# A Minibinder on an Hsp90-Activator Family Protein: Reading an Interface Residue by Residue

The target is an Activator of Hsp90 ATPase 1 family protein from Lentisphaera, and the sequence shown may be one domain of it. The binder is a 72-residue minibinder. Both sequences come first, because every position below refers to them.

Target: MQFEYISFISATNDKVWAYFEKAQLFSLFQVAPLQQFSFQEGKGFSLGTNDTPVLKAEFKLIKKYKVIHLSLNYSGIEGDAMIVKIIFYPLGEMSSLSIIIDDLKDDDSRLDVARNHWPGAISQLKTIIETGESLPWPQ

Starting binder: MDLEDLKFLKLAIKILAERYGGDEKIKIIYEGNSPNGLLGRIRLKDKDTGKTSIYNIYKEGHNFNIIRIRKD

Here is the predicted structure of the unmutated complex.
Amino acid sequence: MQFEYISFISATNDKVWAYFEKAQLFSLFQVAPLQQFSFQEGKGFSLGTNDTPVLKAEFKLIKKYKVIHLSLNYSGIEGDAMIVKIIFYPLGEMSSLSIIIDDLKDDDSRLDVARNHWPGAISQLKTIIETGESLPWPQ
Amino acid sequence: MDLEDLKFLKLAIKILAERYGGDEKIKIIYEGNSPNGLLGRIRLKDKDTGKTSIYNIYKEGHNFNIIRIRKD
């Protein structure tokens, strides 16, 4: 089973990349408070609070302006870490951004959680970049 | 589907073809009554091996939720 979400963002590739590279920008489109962010292979981040943890991630691969691979666990979901691939594709004055999750079973509950997470987060990113305003985050 | 949506759909198809190394003989197979925002189904066929992958494409504004439902 593979899931891919593709967003087309009216910004250059380097501008989209900056939202993943810089903690203050990355925090703007996350579904929960950003914690302990370090943009280095072997480092990572978490979302949520001590009382309400959401996820923990490690940067497994960073190729500037091209690709990020995450090893990610959602809180309360058992199993091995999920590999999330983030692909940055320049289209002149705009970009595409792909979120890819592959190699999961068809009924894997981790895939359902990820499919409910990434489209919303990336839609928020697109809205912030293109308008300077955020979408209301559903509770 | 309007012309702008079709433009972005074609761009998404091109990106998928380039990423997976398939030939550009990509067919959009529209299946008619498509509940839940299904726009169509894409088949990517590897020219050298004949192996196929089938993707469902769903519209979310100008973004696309793409799910591979079959890989040979």

Every structure and every effect described here is computed by a model, and none has been confirmed by experiment.

## The site and the starting contacts

The site is formed mostly by target strands. Residues M1 to F8 offer a mixture of greasy, aromatic and polar side chains, and nearby strands add I87, Y89, L91, M94, S96, S98, I100 and D102. Helical residues P119, S123 and K126 lie at the margin.

The binder meets this surface with two elements. From its first helix, F8, L11, A12 and I15 pack against target F8, while E18, R19 and Y20 make polar contacts. Its fourth strand pairs backbone to backbone with the target: F64 with I6, I66 with E4, and R68 with Q2. In each variant below, the mutations are made in the parent sequence, which is the best design so far.

## Arginine 19 and the pairing strand

The first variant carries R to K at position 19 and I to K at position 67, and its predicted affinity decreases. In the parent sequence, R19 forms a salt bridge with target E4, hydrogen-bonds to S98 and packs on I87 and I100, while I67 lies lightly against M1, Q2 and R115. The model gives no dependable placement for either lysine. Lysine keeps the charge at 19 but has fewer hydrogen-bonding groups, and a second one puts charge in a greasy position; either change may contribute. The parent sequence stays.

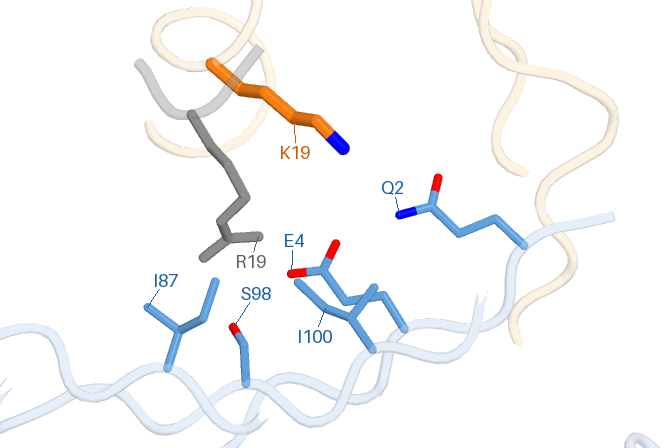
Binder position 19, R to K, laid onto the parent pose beside target Q2, E4, I87, S98 and I100; old side chain gray, new one orange, target blue. Only one of the repeated predictions is pictured each time, with dashes for its possible hydrogen bonds; some don't hold up in repeat predictions, and the text doesn't count them.

Next come N to W at position 63 and I to S at position 67. Predicted affinity decreases again, and the parent sequence is kept. N63 hydrogen-bonds to target Y5 and S7 and packs on both. Tryptophan is far bulkier and lacks the amide, so it probably cannot replace those contacts, though the change at 67 may share the blame. The variant's own pose is too uncertain to read.

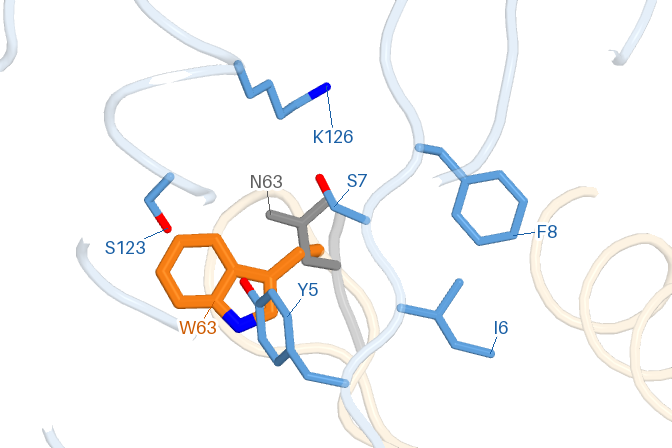
Binder position 63, N to W, near target Y5, I6, S7, F8, S123 and K126.

R to K at position 19 returns, now with F to L at position 64. The result is a decrease in predicted affinity, so the parent sequence is unchanged. Binder F64 packs on target F8 and pairs through its backbone with I6. Leucine is still greasy but loses the aromatic ring, a possible cost against a phenylalanine. With both positions altered and no trustworthy pose, the two effects cannot be separated.

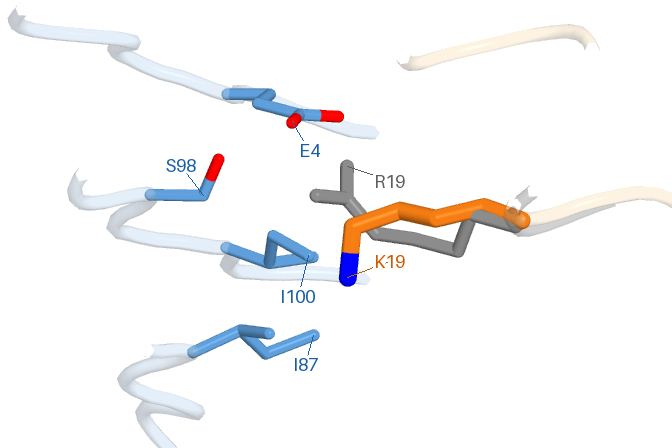
Binder position 19, R to K, laid onto the parent pose near target E4, I87, S98 and I100.

A single mutation follows: I to K at position 66. It lowers predicted affinity, and the parent sequence remains. I66 packs its side chain on target I6 while its backbone bonds to E4. Here the effect belongs to one residue, and the likely reason is that a charged chain is a poor partner for isoleucine. Where the lysine would sit is not resolved.

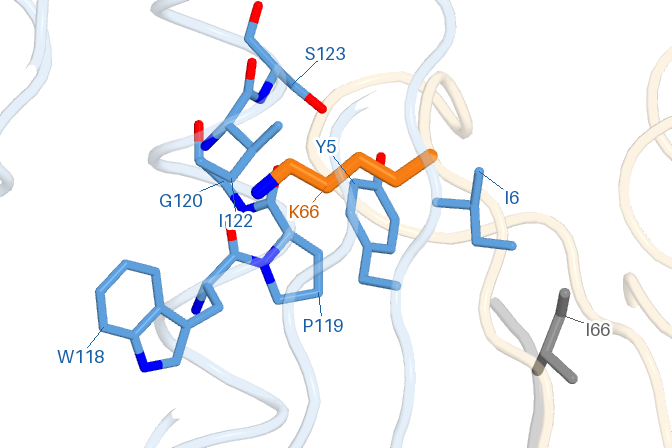
Binder position 66, I to K, laid onto the parent pose near target Y5, I6, W118, P119, G120, I122 and S123.

## The first helix

The next variant has I to N at position 15 and Y to L at position 20, and predicted affinity decreases. The parent sequence uses I15 to pack on target F8 and Y20 to hydrogen-bond to Q2. The pair swaps character: a polar group arrives where a greasy one was, and a greasy one where a hydrogen bond was. Either exchange could hurt, and the uncertain pose does not say which. Nothing is carried forward.

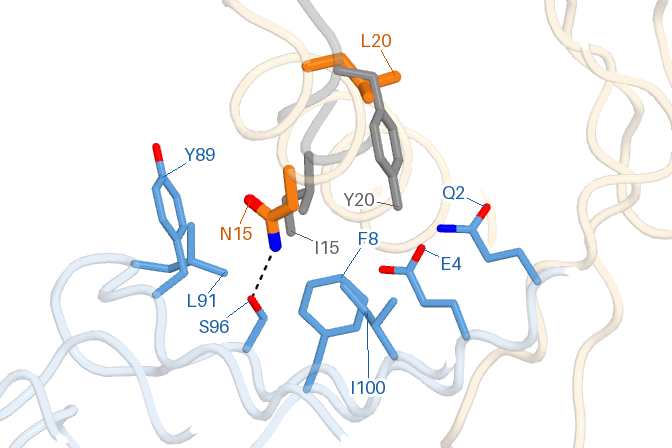
Binder positions 15, I to N, and 20, Y to L, near target Q2, E4, F8, Y89, L91, S96 and I100.

With F to Y at position 8 and Y to H at position 20, predicted affinity is essentially unchanged, and the parent sequence is retained. Y8 still packs on target F8 and M94, as the binder's phenylalanine did. H20 holds no lasting contact, so the hydrogen bond to Q2 disappears. That bond may therefore be worth little, unless a small gain at position 8 hides its loss.

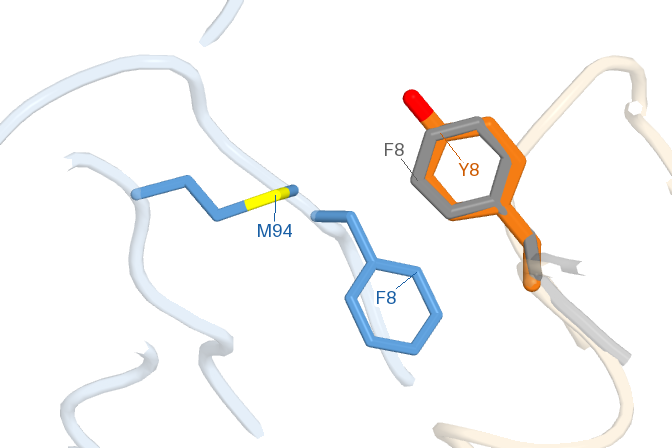
Binder position 8, F to Y, against target F8 and M94.

E to Y at position 18 and Y to F at position 20 together give lower predicted affinity, leaving the parent sequence in place. E18 hydrogen-bonds to target Y89, and Y20 to Q2. Phenylalanine has no hydroxyl to offer Q2, and tyrosine removes the acid at 18. Since losing the Q2 bond was tolerated in the previous variant, position 18 is the likelier source, but this is only an inference.

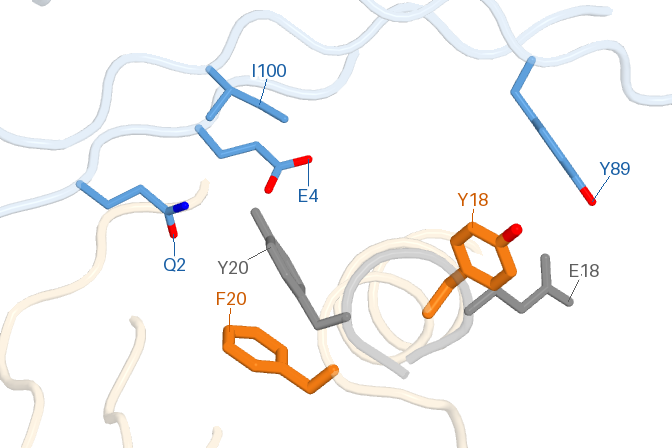
Binder positions 18, E to Y, and 20, Y to F, near target Q2, E4, Y89 and I100.

A to K at position 12 is combined with T at position 66 in place of I. Predicted affinity decreases, and the parent sequence stands. A12 packs on target F8, and I66 on target I6. Both replacements are more polar than the residues they displace, which plausibly weakens greasy contact on the helix and the strand alike. The model is not sure of the new arrangement.

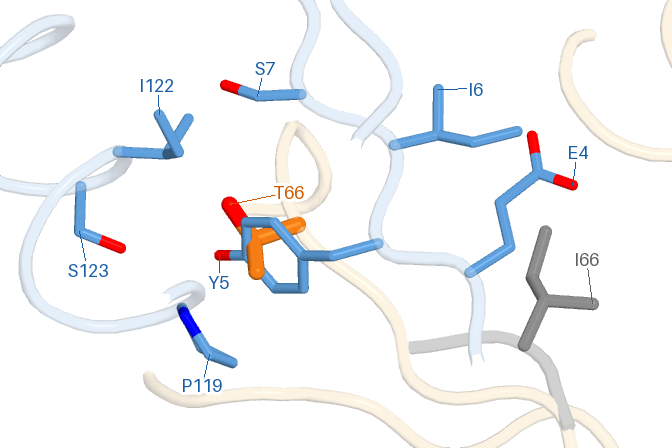
Binder position 66, I to T, laid onto the parent pose near target E4, Y5, I6, S7, P119, I122 and S123.

F to H at position 8 is paired with R to K at position 19, and the predicted affinity of this variant decreases. The parent sequence continues. The binder's F8 packs on target F8 and M94, whereas R19 holds E4 and S98. Histidine is aromatic but more polar than phenylalanine. Because R to K at 19 has appeared only alongside other mutations, its own cost remains unmeasured.

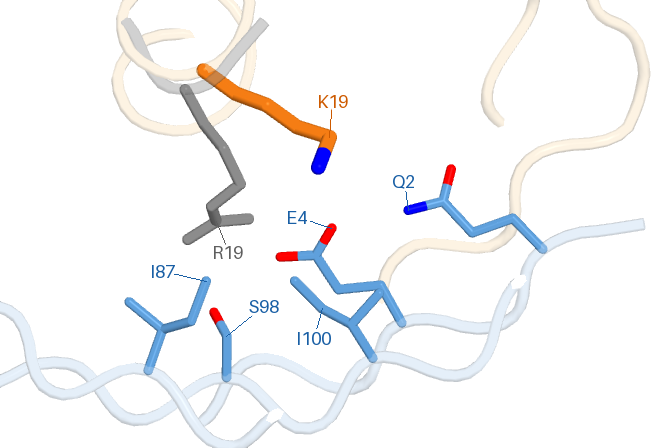
Binder position 19, R to K, laid onto the parent pose near target Q2, E4, I87, S98 and I100.

Alanine now replaces both E at position 18 and R at position 19. Predicted affinity decreases, so the parent sequence is kept. Alanine is too short and too plain to hydrogen-bond to target Y89 or to form a salt bridge with E4, which probably explains the result. The split between the two positions is unknown.

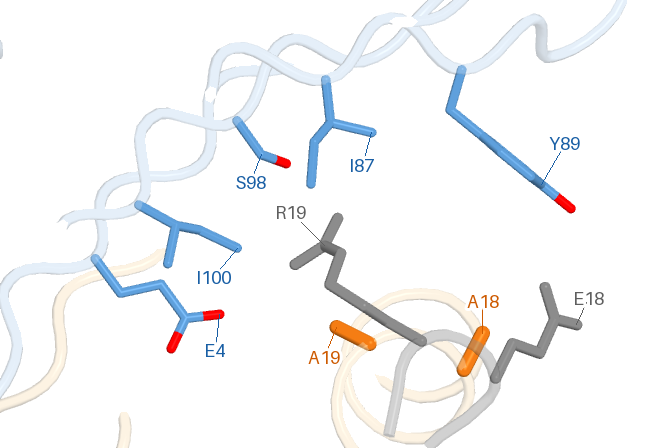
Binder positions 18, E to A, and 19, R to A, near target E4, I87, Y89, S98 and I100.

I to L at position 15 joins L to N at position 16 in a variant whose predicted affinity decreases. The parent sequence does not change. I15 packs on target F8, and leucine is similarly greasy, while L16 only grazes E4. The contacts do not really explain the drop; the polar asparagine may disturb the helix's own packing.

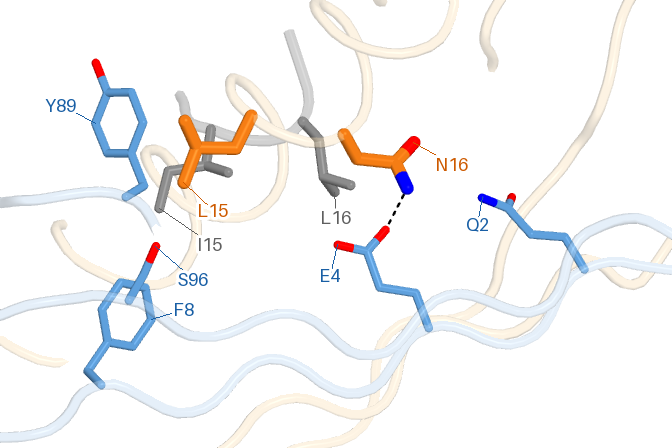
Binder positions 15, I to L, and 16, L to N, near target Q2, E4, F8, Y89 and S96.

## Position 65 and its neighbors

N to I at position 65 is a single mutation, and predicted affinity increases greatly. It becomes the new parent sequence. N65 packs on target Y5 alone; I65 packs on both F3 and Y5. A greasy side chain suits these two aromatic residues better than an amide, the probable reason for the gain. Binder A12, I15 and F64 also move onto target I6, although E18 loses its hydrogen bond to Y89 and I66 its packing on I6.

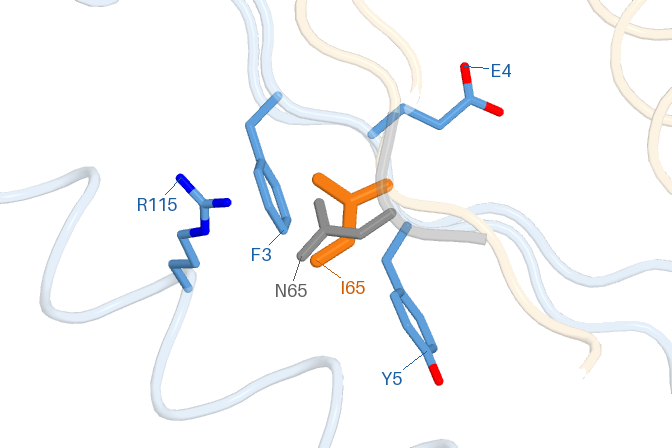
Binder position 65, N to I, near target F3, E4, Y5 and R115.

E to Q at position 18 and F to Y at position 64 come next, and predicted affinity decreases. The parent sequence stays as it is. Q18 packs on target Y89, which E18 hardly reaches in this parent. Y64, however, gives up the backbone bond to I6 and the packing on I6 and F8, keeping only light contact with Y5. Those losses probably outweigh the gains, which include a hydrogen bond from N63 to S123.

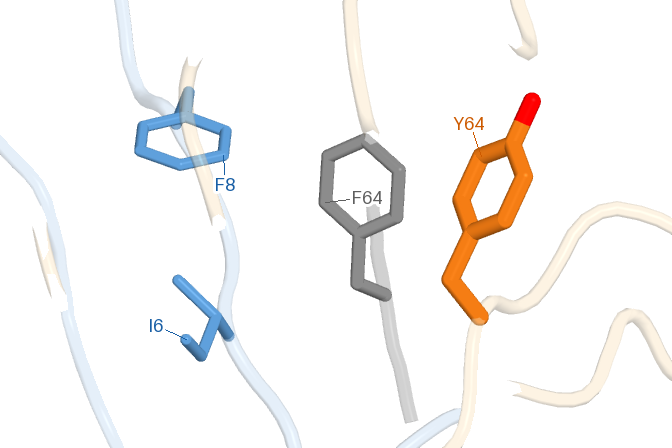
Binder position 64, F to Y, near target I6 and F8.

## The charged contacts

R to E at position 19 stands alone in this variant, and predicted affinity falls greatly. The parent sequence is retained. R19 forms its salt bridge with target E4 and hydrogen-bonds to S98. Glutamate reverses the charge, so two acids would probably repel each other there. The model finds no dependable pose for it.

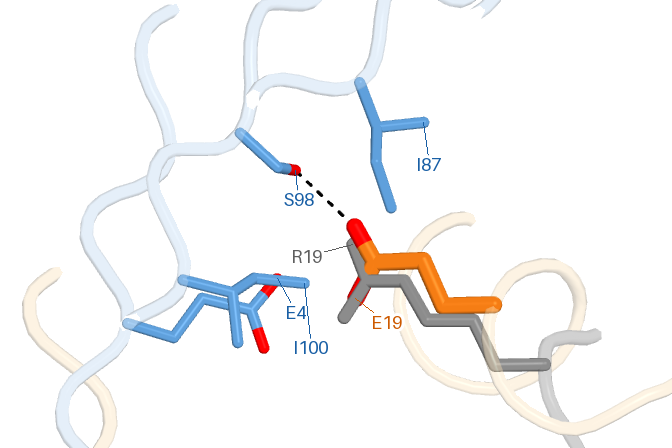
Binder position 19, R to E, near target E4, I87, S98 and I100.

E to L at position 60 and R to M at position 68 produce a large decrease in predicted affinity, and neither is carried forward. E60 packs on target Y5, while R68 forms a salt bridge with D102 and pairs through its backbone with Q2. Methionine has no charge to answer D102, a likely part of the loss. The share due to leucine at 60 is unclear.

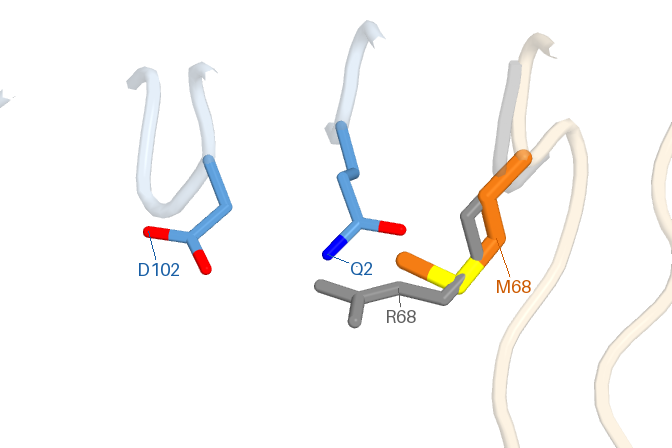
Binder position 68, R to M, near target Q2 and D102.

## Tuning the strand and the end of the helix

With E to H at position 60 and I to V at position 66, predicted affinity increases, and this variant becomes the parent sequence. H60 adds a hydrogen bond to target Y5 while still packing on it. V66 keeps its backbone bond to E4 and now packs on I6 as well. The new contacts may outweigh the loss of I6 packing by A12, I15 and F64, but the two mutations are not separated.

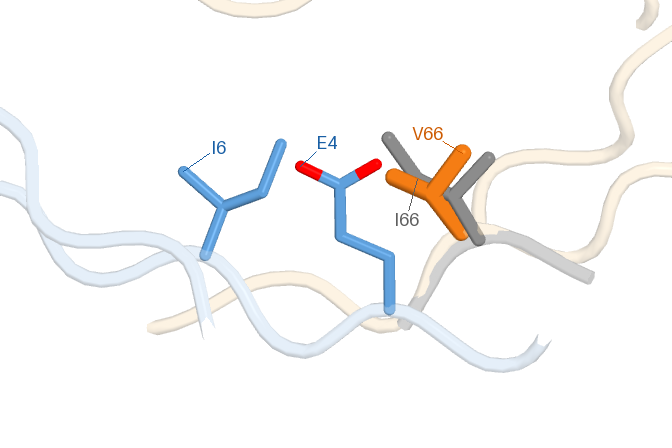
Binder position 66, I to V, near target E4 and I6.

E to D at position 18 and I to L at position 67 also raise predicted affinity, and both pass into the parent sequence. D18 hydrogen-bonds to target Y89, where E18 makes only slight contact. L67 packs on F3 just as I67 does. The recovered hydrogen bond is the visible difference, so it is the more likely cause, though not a proven one.

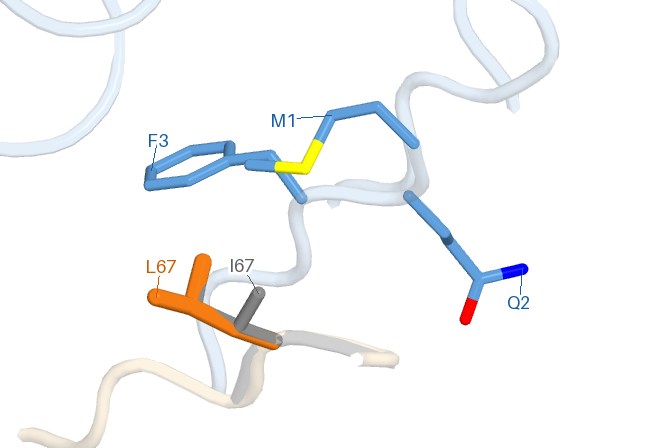
Binder position 67, I to L, near target M1, Q2 and F3.

## The helix face over phenylalanine 8

F to R at position 8 and A to I at position 12 give an increase in predicted affinity and form the next parent sequence. R8 still packs on target F8 but leaves M94. I12 packs firmly on I6 and F8, which A12 only brushes. The larger greasy side chain at 12 plausibly drives the gain; whether arginine at 8 helps or is merely tolerated cannot be told.

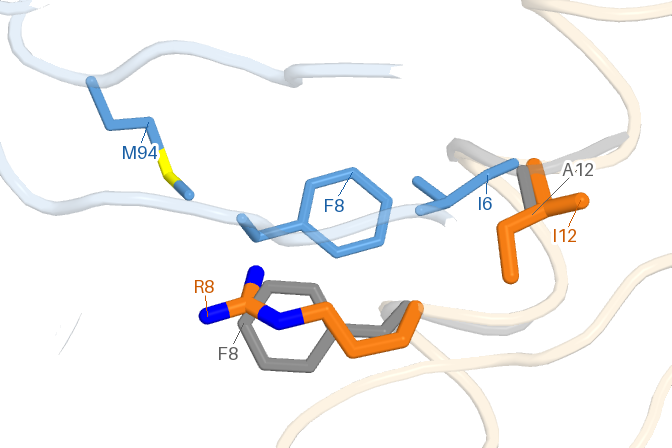
Binder positions 8, F to R, and 12, A to I, near target I6, F8 and M94.

L to M at position 11 and D to P at position 18 cause a large decrease in predicted affinity, so the parent sequence is unchanged. M11 keeps the packing of L11 on target F8 and L91 and adds M94. P18 packs on Y89 but loses the hydrogen bond, and R19 loses its bond to S98. Proline fits poorly within a helix, which may explain the fall despite some added packing.

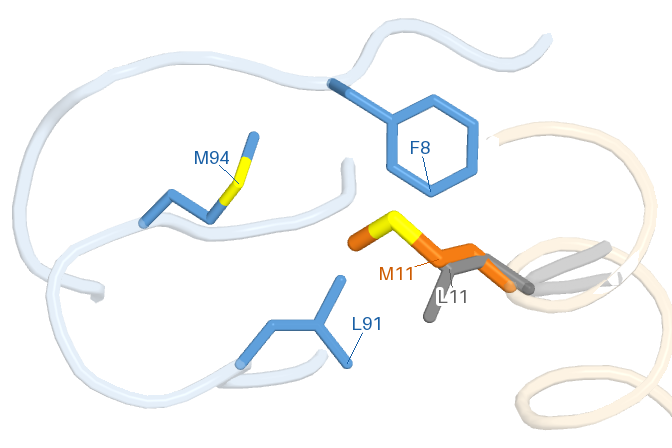
Binder position 11, L to M, near target F8, L91 and M94.

The best design is therefore the variant with R8 and I12, which also carries D18, H60, I65, V66 and L67. Its predicted affinity is far higher than that of the starting binder, and its modelled interface is confident.

Final binder: MDLEDLKRLKLIIKILADRYGGDEKIKIIYEGNSPNGLLGRIRLKDKDTGKTSIYNIYKHGHNFIVLRIRKD

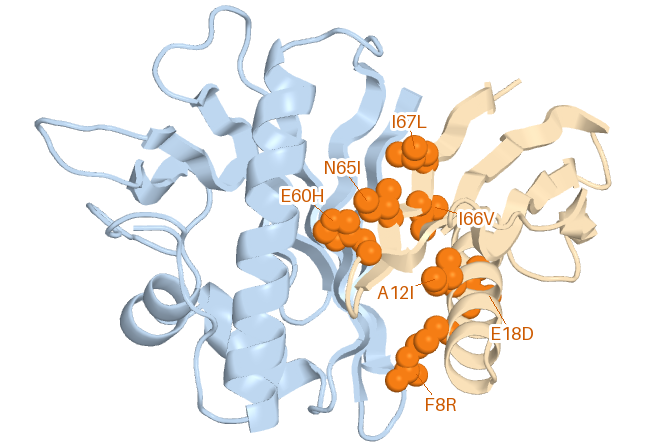
The whole final complex, with the target pale blue, the binder pale orange and the side chains changed from the start as orange spheres.

## What this target wants from a binder

The predictions favor a strand that pairs with the target's first strand and carries greasy side chains where that strand is greasy. Position 65 gives the clearest lesson: isoleucine over target F3 and Y5 brings a large gain by itself. At 66, lysine alone is unfavorable, and valine appears in a better design. Position 67 accepts isoleucine or leucine, while lysine and serine appear only in weaker variants. Phenylalanine at 64 is best kept, since both leucine and tyrosine accompany losses.

On the helix, the model favors arginine at 19, facing target E4 and S98. Reversing its charge is clearly harmful, and lysine and alanine occur only in weaker combinations. Aspartate at 18 suits Y89, and proline there is a risk. Isoleucine at 12 and a greasy residue at 15 suit the surface around I6 and F8, whereas position 8 tolerates more variety. R68, opposite D102, and N63, beside Y5 and S7, also look worth keeping, and histidine at 60 appears compatible with Y5. Above all, the predictions advise against placing polar or charged groups over the greasy patches, and against removing the charges that answer E4 and D102.